Target, a type IV restriction endonuclease (Mrr domain-containing protein) from Actinomycetes, possibly a single domain of it: MSNSAWVVRSGRYGKRDEWAIENGYSGGGWRDVADLTEARSREDVERIVAEAYPADSAGARTNAVAQLWALRGRISPGDLLVMPMKTNREIALGRVTSGYRYLDSEDRDQRHVVEVEWLRQVPRSAIKQDLLYTLGSALTIFSPSRNNAVARLEHVLATGEDVGSATMPSARQPAPTAHTADSPTDVVDEPESQPDIADIAQDQISSKIAEEFSGHGFAHLVAALLEAEGFDVDEAPPGADGGIDITAGRGLLGVESPKLIVQVKTGQVASEVVAQLNGLVSTHGADYGLLATWAGLSKPARDAVKHQRFRVKVWDSTDVVDAVLRNYEKLPEDITERLPLRRVWMLKD

Starting minibinder, 92 residues: GKRKINVNIELELEAIDGKKVIIELPYEYEASPDELDELFLKILNDAYEDLESLVYRLDLKGISISQEEFQEAVEEIEDRVAEIIEQLREEQ

Structure prediction before any mutation:
Amino acid sequence: MSNSAWVVRSGRYGKRDEWAIENGYSGGGWRDVADLTEARSREDVERIVAEAYPADSAGARTNAVAQLWALRGRISPGDLLVMPMKTNREIALGRVTSGYRYLDSEDRDQRHVVEVEWLRQVPRSAIKQDLLYTLGSALTIFSPSRNNAVARLEHVLATGEDVGSATMPSARQPAPTAHTADSPTDVVDEPESQPDIADIAQDQISSKIAEEFSGHGFAHLVAALLEAEGFDVDEAPPGADGGIDITAGRGLLGVESPKLIVQVKTGQVASEVVAQLNGLVSTHGADYGLLATWAGLSKPARDAVKHQRFRVKVWDSTDVVDAVLRNYEKLPEDITERLPLRRVWMLKD
Amino acid sequence: GKRKINVNIELELEAIDGKKVIIELPYEYEASPDELDELFLKILNDAYEDLESLVYRLDLKGISISQEEFQEAVEEIEDRVAEIIEQLREEQ
């Protein structure tokens, strides 16, 4: 009597994340596929898919049929539904409450759905790396099978935390391998568990930044990022007690708009810090206050920032990581030596 | 119903420097005849994860695979798994 579990993505870049959560749906996409309501068998779906994608290879059509048949005929009320989100780096978990529905939507990517009661959203950091890897499939719709995923995801739904796999020692199974034809003994083995490389790389980069650039080092990183974005930056000396860590401006002398007063915090920021920054912006004749906070804002601080949205801007850890990736080639060597990065080719969502 | 199903997918890719790369993707599953679409998706998910990881590890050793070759490998996996599943379906 165990329910099945399904992972259903929300489109490129998470474009359906908010729509799915707000309206209690999962699915979407497949914009050229006609209504499947009357498709009562796999063969019915196969015919409709063939009409939608006549130029696709047999393999590509079989793939579309397998995923759409899951949506039309296999995903059932009570099943666990898991949606990795791209807009906020969280994982949404819920219960399916309907069979397949075709919505009368003007957005052609919002038509093929099942209804979901969304019950929990967890940050990716609440889930162990091996399970995150399993969730990182390129497929839009699939049922996870590796790493005891279903039981662990049920536990995440119930408690908000992943307790990990209760793995038993086992003989090494034959594993995927790669080698060059002229060096067959130089084999590259696939480990038993592989994380989603794109998401793991971002998590590793975030962890490395937190380790290497804490305290004063974090202020130095933020200053370098602002310089890379084109600001002329003045970083306060260690031990200064004026409440300003960085000043930044544009133009030859660094005094042209936009002018920034920057505070840098590694710990969680309380609302009085937002008020202090707003005051400093006024006192120093700056255009904006930038609050760079690795641990983020307390709830009252988030509310305070909303009331100051035209004068106070926040960079959280996600913003910092994005700025690093965007500006990496312009960062000074003392930073890149402590944060060595390289580019690789990866399959896109 | 359930039976053991062995799958082996062998790919030959060409690295940017012209080297031939052989990738082996062996799998074992259990599935009943009414689970073949689920099996198809399980095999694809596992193979795509493994291909991506192997290509990444090859790149760490200086053997780079172009995006075009990677995409061709993805499509070849899809075609091969579809053939395997169709054969299993015909046996039923």

The binder's second strand paired with the target's strand at Thr177–Ala181. Its first helix ran from target Arg42 and Arg74, past Leu139 and Arg146, to Val188, and its second helix met target Ser57–Asn63. All structures were modeled, so every effect on binding reported here is a prediction, not a measurement. Each mutant was built on and compared with the incumbent, the best design up to that point. Mutations always refer to the binder.

P26A/F40W/D50L altered a strand proline lying on target Pro174 and Ala175, a first-helix phenylalanine against target Thr62, Asn63 and Ala66, and an aspartate salt-bridged to target Arg146. Predicted affinity decreased sharply. The model could not place this mutant reliably, leaving the cause unresolved, although tryptophan may have been too bulky for its site.

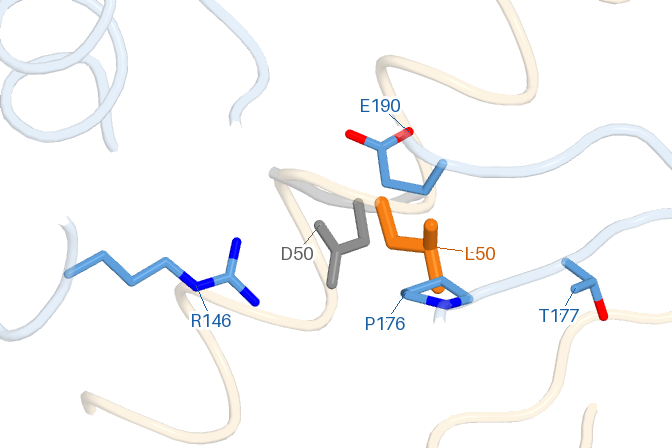
D50L, overlaid on the earlier design's pose, near target Arg146, Pro176 and Glu190, with the old side chain gray, the new one orange and target residues blue. Dashes in these pictures mark polar contacts in a single prediction; a bond that most other predictions lack is treated as absent in the text.

K42N/D79E replaced a first-helix lysine resting on target Ser145 and a second-helix aspartate hydrogen-bonded to target Ser57 and the Gly59 backbone. The mutant ranked better and became the incumbent. Binder Asn42 formed a hydrogen bond to the backbone of target Ser143, while binder Glu79 kept both of its predecessor's bonds and also lay against Gly59. Either the added bond or glutamate's longer reach could have helped.

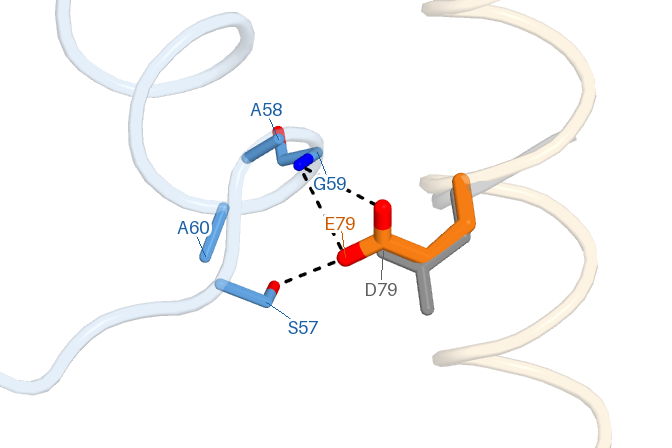
D79E beside target Ser57, Ala58, Gly59 and Ala60.

In L41A/E52P, both in the first helix, the original leucine had nestled among target Ala66, Gln67, Leu139 and Phe142, whereas the glutamate had no consistent partner. The pair was predicted to be severely damaging, and no dependable complex emerged. Alanine would leave a largely hydrophobic site underfilled, and proline, which lacks a backbone NH, could disrupt the helix. Either might have been sufficient.

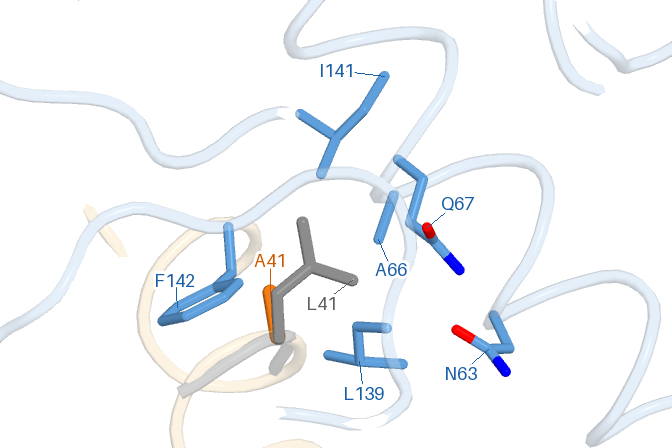
L41A among target Ala66, Gln67, Leu139 and Phe142.

P26N/L41M/Y48I changed the same leucine, the proline on target Pro174–Pro176, and a first-helix tyrosine that only grazed target Asn63, Ala138 and Leu139. By the model, this mutant was less likely to bind. Binder Met41 retained leucine's partners, but Asn26 only brushed target Pro174, and Ile48 scarcely reached target Ala138. Lost packing against the target's proline-rich loop was a plausible cause.

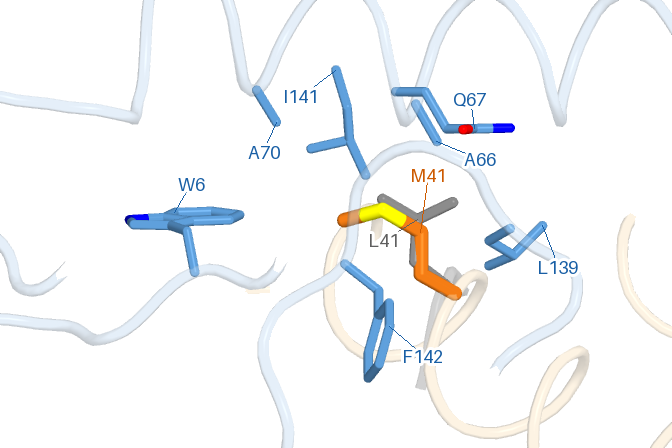
L41M with target Ala66, Gln67, Leu139 and Phe142.

E78M/E79D targeted neighboring glutamates in the second helix. Binder Glu78 had hydrogen-bonded to target Asn63 and the Ala60 backbone, and Glu79 to target Ser57 and the Gly59 backbone. The mutant ranked far worse. Binder Met78 still touched target Gly59 and Ala60 but made neither bond, and Asp79 kept only the bond to Gly59. Because the starting design had accommodated Asp79, the loss of polar contacts at position 78 was the likelier main cause.

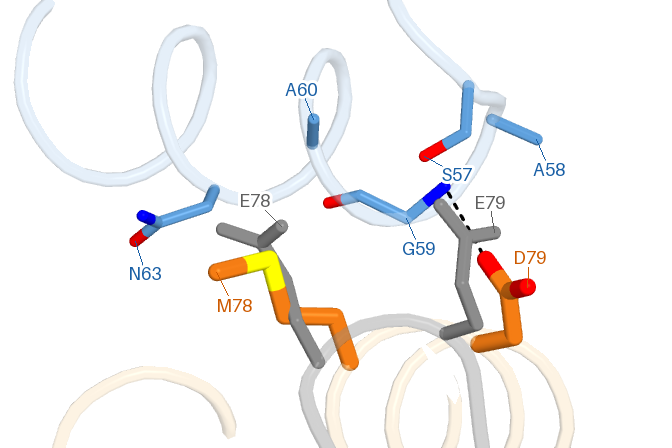
E78M/E79D facing target Ser57, Gly59, Ala60 and Asn63.

N42F/L54M exchanged the asparagine bonded to target Ser143 and a first-helix leucine that spanned target Pro176–Ala178, Val188 and Glu190. Predicted affinity decreased. Binder Phe42 leaned on target Ser143 and Ser145 without a hydrogen bond, and Met54 reached only target Thr177 and Ala178. Both losses may have contributed, with unbranched methionine apparently filling the site less well than leucine.

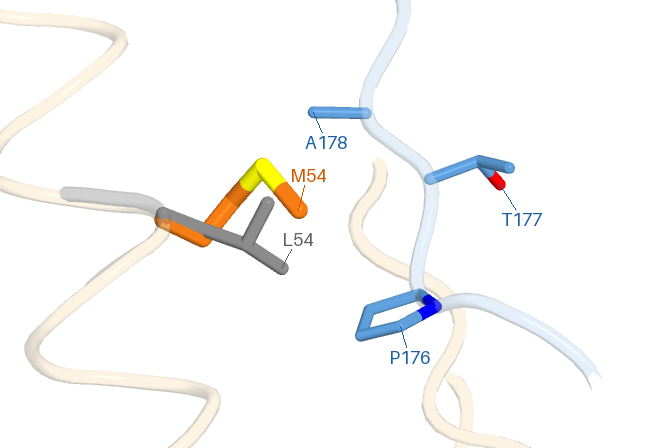
L54M near target Pro176, Thr177 and Ala178, with the old binder overlaid on the new pose.

E49Q/D50A removed two charges from the first helix. The glutamate had rested on target Tyr133, and the aspartate had paired with target Arg146 while sitting close to the like-charged Glu190. The change was predicted to be advantageous and was carried forward. Binder Gln49 hydrogen-bonded to target Arg146 and to the backbones of Tyr133 and Gly136, while binder Ala50 stayed against target Pro176. Unlike glutamate, glutamine can donate bonds to backbone carbonyls, and alanine presumably relieved repulsion from Glu190. The result also suggested that losing this salt bridge did not alone explain the earlier mutant containing D50L.

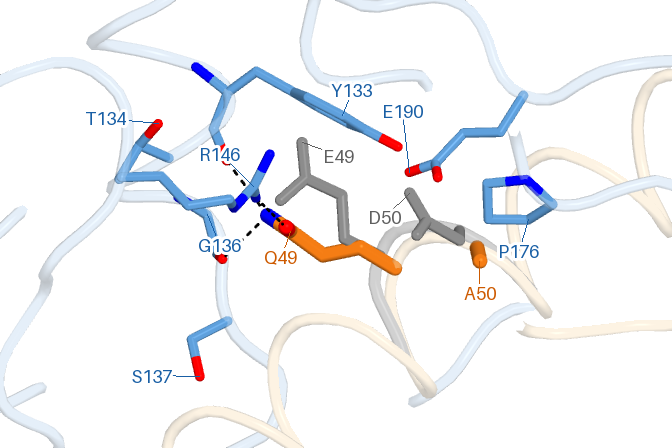
E49Q/D50A with target Tyr133, Gly136, Arg146, Pro176 and Glu190.

Y27T/Y48W/R57Q involved a strand tyrosine on target Pro176, a helix tyrosine now touching target Leu139 and Leu347, and a helix arginine along target Val188 and Pro191. This mutant was predicted to bind better and took over as incumbent. Binder Thr27 hydrogen-bonded to target Arg146, as did the Glu28 backbone and Tyr29 next to it. Binder Trp48 covered target Ala138 and Leu347, and Gln57 kept the arginine's contacts. The smaller threonine may have let the strand engage Arg146, but the three effects were not separated.

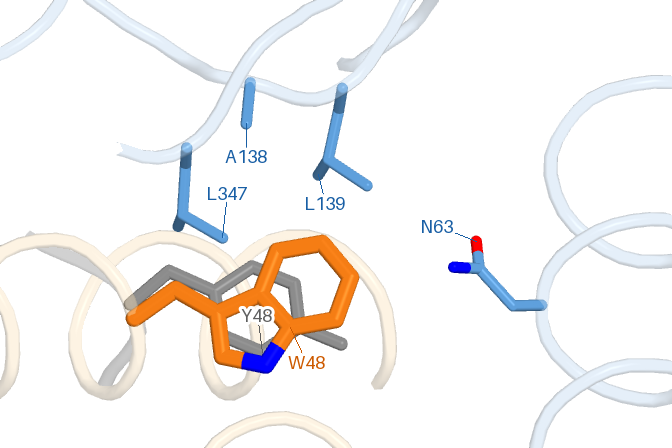
Y48W near target Asn63, Ala138, Leu139 and Leu347.

K19Q/W48H/Q49M replaced a strand lysine that just brushed target Thr180, the tryptophan on target Ala138 and Leu347, and the glutamine bonded to target Tyr133. It ranked worse. Binder Gln19 remained peripheral, His48 fell short of target Leu347, and Met49 touched target Tyr133, Gly136 and Pro195 without hydrogen bonding. The binder also lost contacts with target Trp345 and Met346, so a looser hold on this C-terminal patch may have compounded the missing bonds.

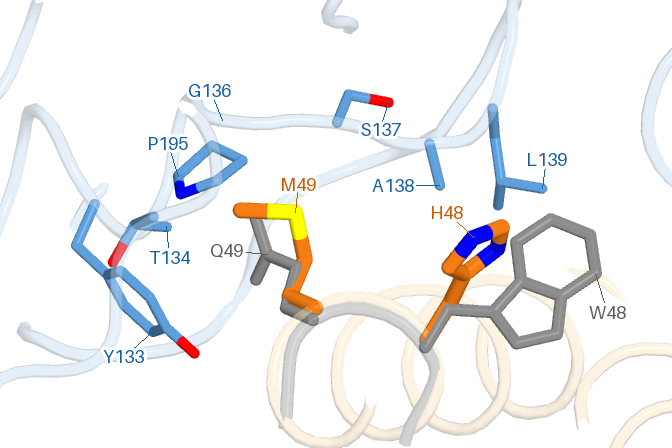
W48H/Q49M with target Tyr133, Gly136, Ala138 and Pro195.

E38M/L54N/D59N altered three first-helix residues: a glutamate touching target Trp6 and paired with Arg74, the leucine between target Pro176–Ala178 and Val188–Glu190, and an aspartate paired with target Arg342. The model made this mutant much less likely to bind. Binder Met38 stayed on Trp6 and Arg74, but neither asparagine held a contact. The binder shifted and lost its strand pairing with target Thr177. A polar residue in the leucine's site was probably costly, though two salt bridges disappeared as well.

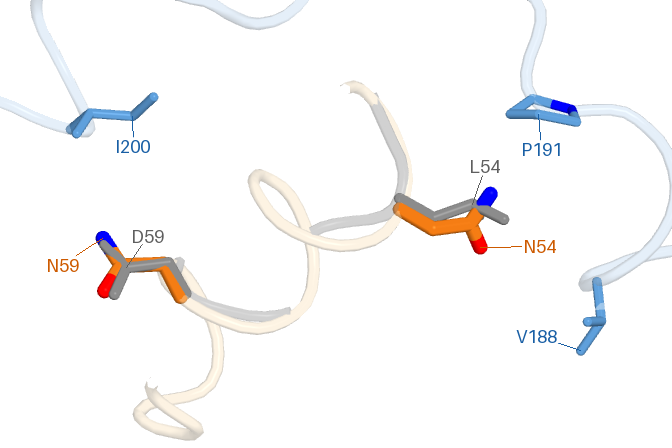
L54N/D59N with target Val188, Pro191 and Ile200, the old binder overlaid on the new pose.

E38Y/F40M/E52R changed that same glutamate, the phenylalanine on target Thr62, Asn63 and Ala66, and a glutamate that now rested on target Met346. The combination was predicted to bind worse. Binder Tyr38 turned toward target Ser143 and Ser145, Met40 lost target Ala66, and Arg52 made only glancing contacts. Binder Leu41 and Trp48 also parted from target Phe142 and Leu347, respectively, suggesting poorer packing along the helix.

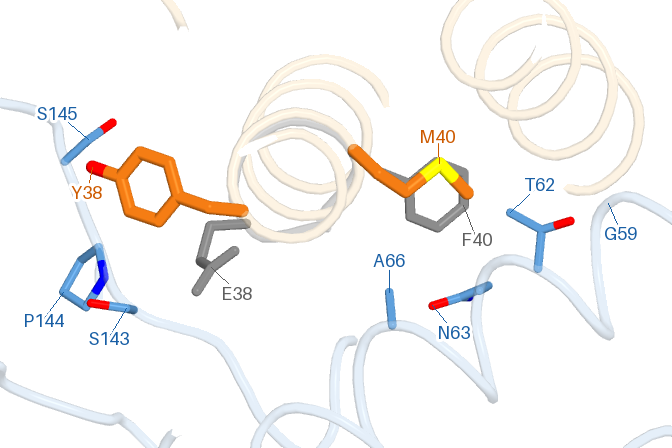
E38Y/F40M beside target Thr62, Asn63, Ala66, Ser143 and Ser145.

I22V/E24S/E38V changed two strand residues whose backbones paired with target His179 and Thr177, along with the glutamate salt-bridged to target Arg74. These mutations were predicted to be tolerated, with no gain, and the incumbent stayed. Both backbone pairings survived, as expected for bonds that do not involve side chains. Binder Val38 rested on Arg74, and binder Asp37 switched its salt bridge from target Arg42 to Arg74, perhaps compensating.

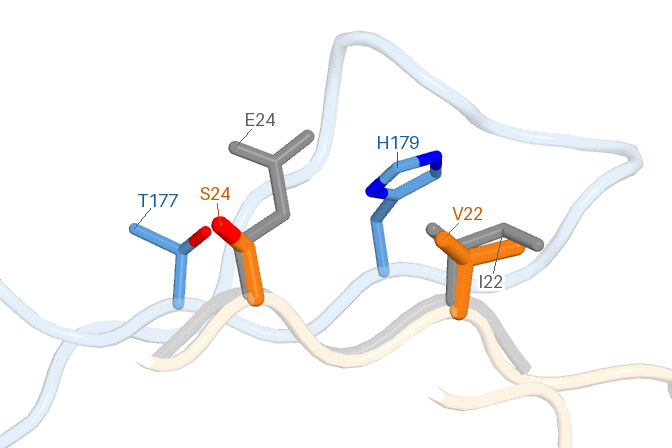
I22V/E24S opposite target Thr177 and His179.

V21I/E28M replaced a strand valine that grazed target His179 and Thr180 and a glutamate whose backbone bonded to target Arg146. Predicted affinity was essentially unchanged, and the mutant was not adopted. Binder Ile21 remained marginal and Met28 kept the backbone bond, so neither side chain appeared to contribute much.

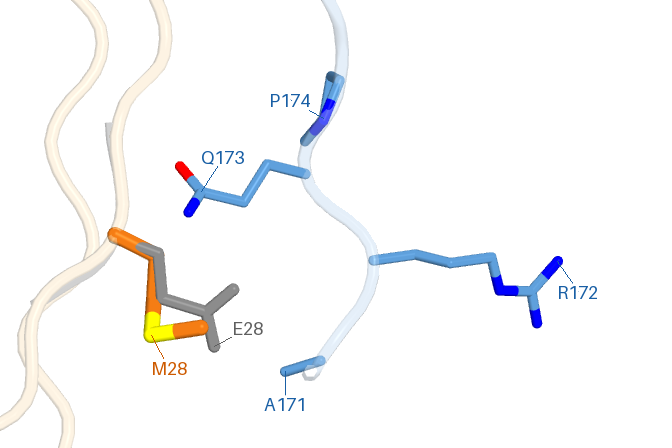
E28M near target Arg172, Gln173 and Pro174.

The best design overall carried Y27T/K42N/Y48W/E49Q/D50A/R57Q/D79E. It ranked far better than the start, with a confidently modeled interface.

Final sequence: GKRKINVNIELELEAIDGKKVIIELPTEYEASPDELDELFLNILNDAWQALESLVYQLDLKGISISQEEFQEAVEEIEERVAEIIEQLREEQ

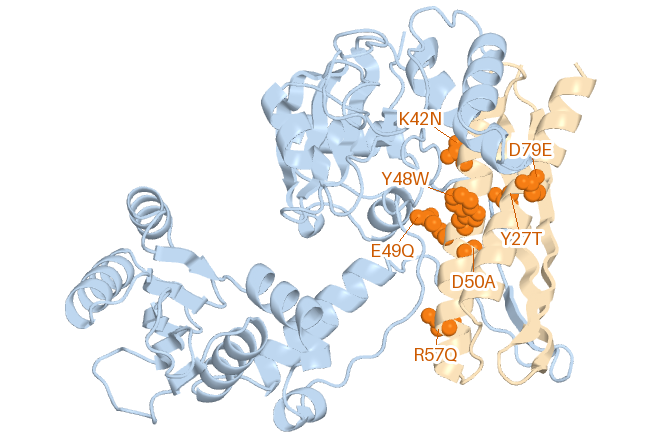
The final complex, with the target pale blue, the binder pale orange and side chains that differ from the start as orange spheres.

Since mutations were always tested in groups, the preferences at single positions remained inferences. The predictions favored backbone pairing of binder residues 20, 22 and 24 with target Thr177–Ala181, with some freedom of side chain at 21, 22, 24 and 28. They favored nonpolar packing by binder Pro26 on target Pro174–Pro176, Phe40 on target Thr62–Ala66, Leu41 on target Leu139 and Phe142, Trp48 on target Ala138 and Leu347, and Leu54 between target Ala178 and Val188.

Among polar contacts, they favored binder Thr27 for target Arg146, Asn42 and Gln49 for the backbones of target Ser143 and Tyr133, and glutamates at 78 and 79 for target Ser57–Asn63. A small, uncharged residue suited binder position 50, near target Glu190. The changes to avoid, by the model, were shrinking the packing residues or making them polar, placing proline within the first helix, and trading hydrogen-bonding side chains at 42, 49 or 78 for hydrophobic ones.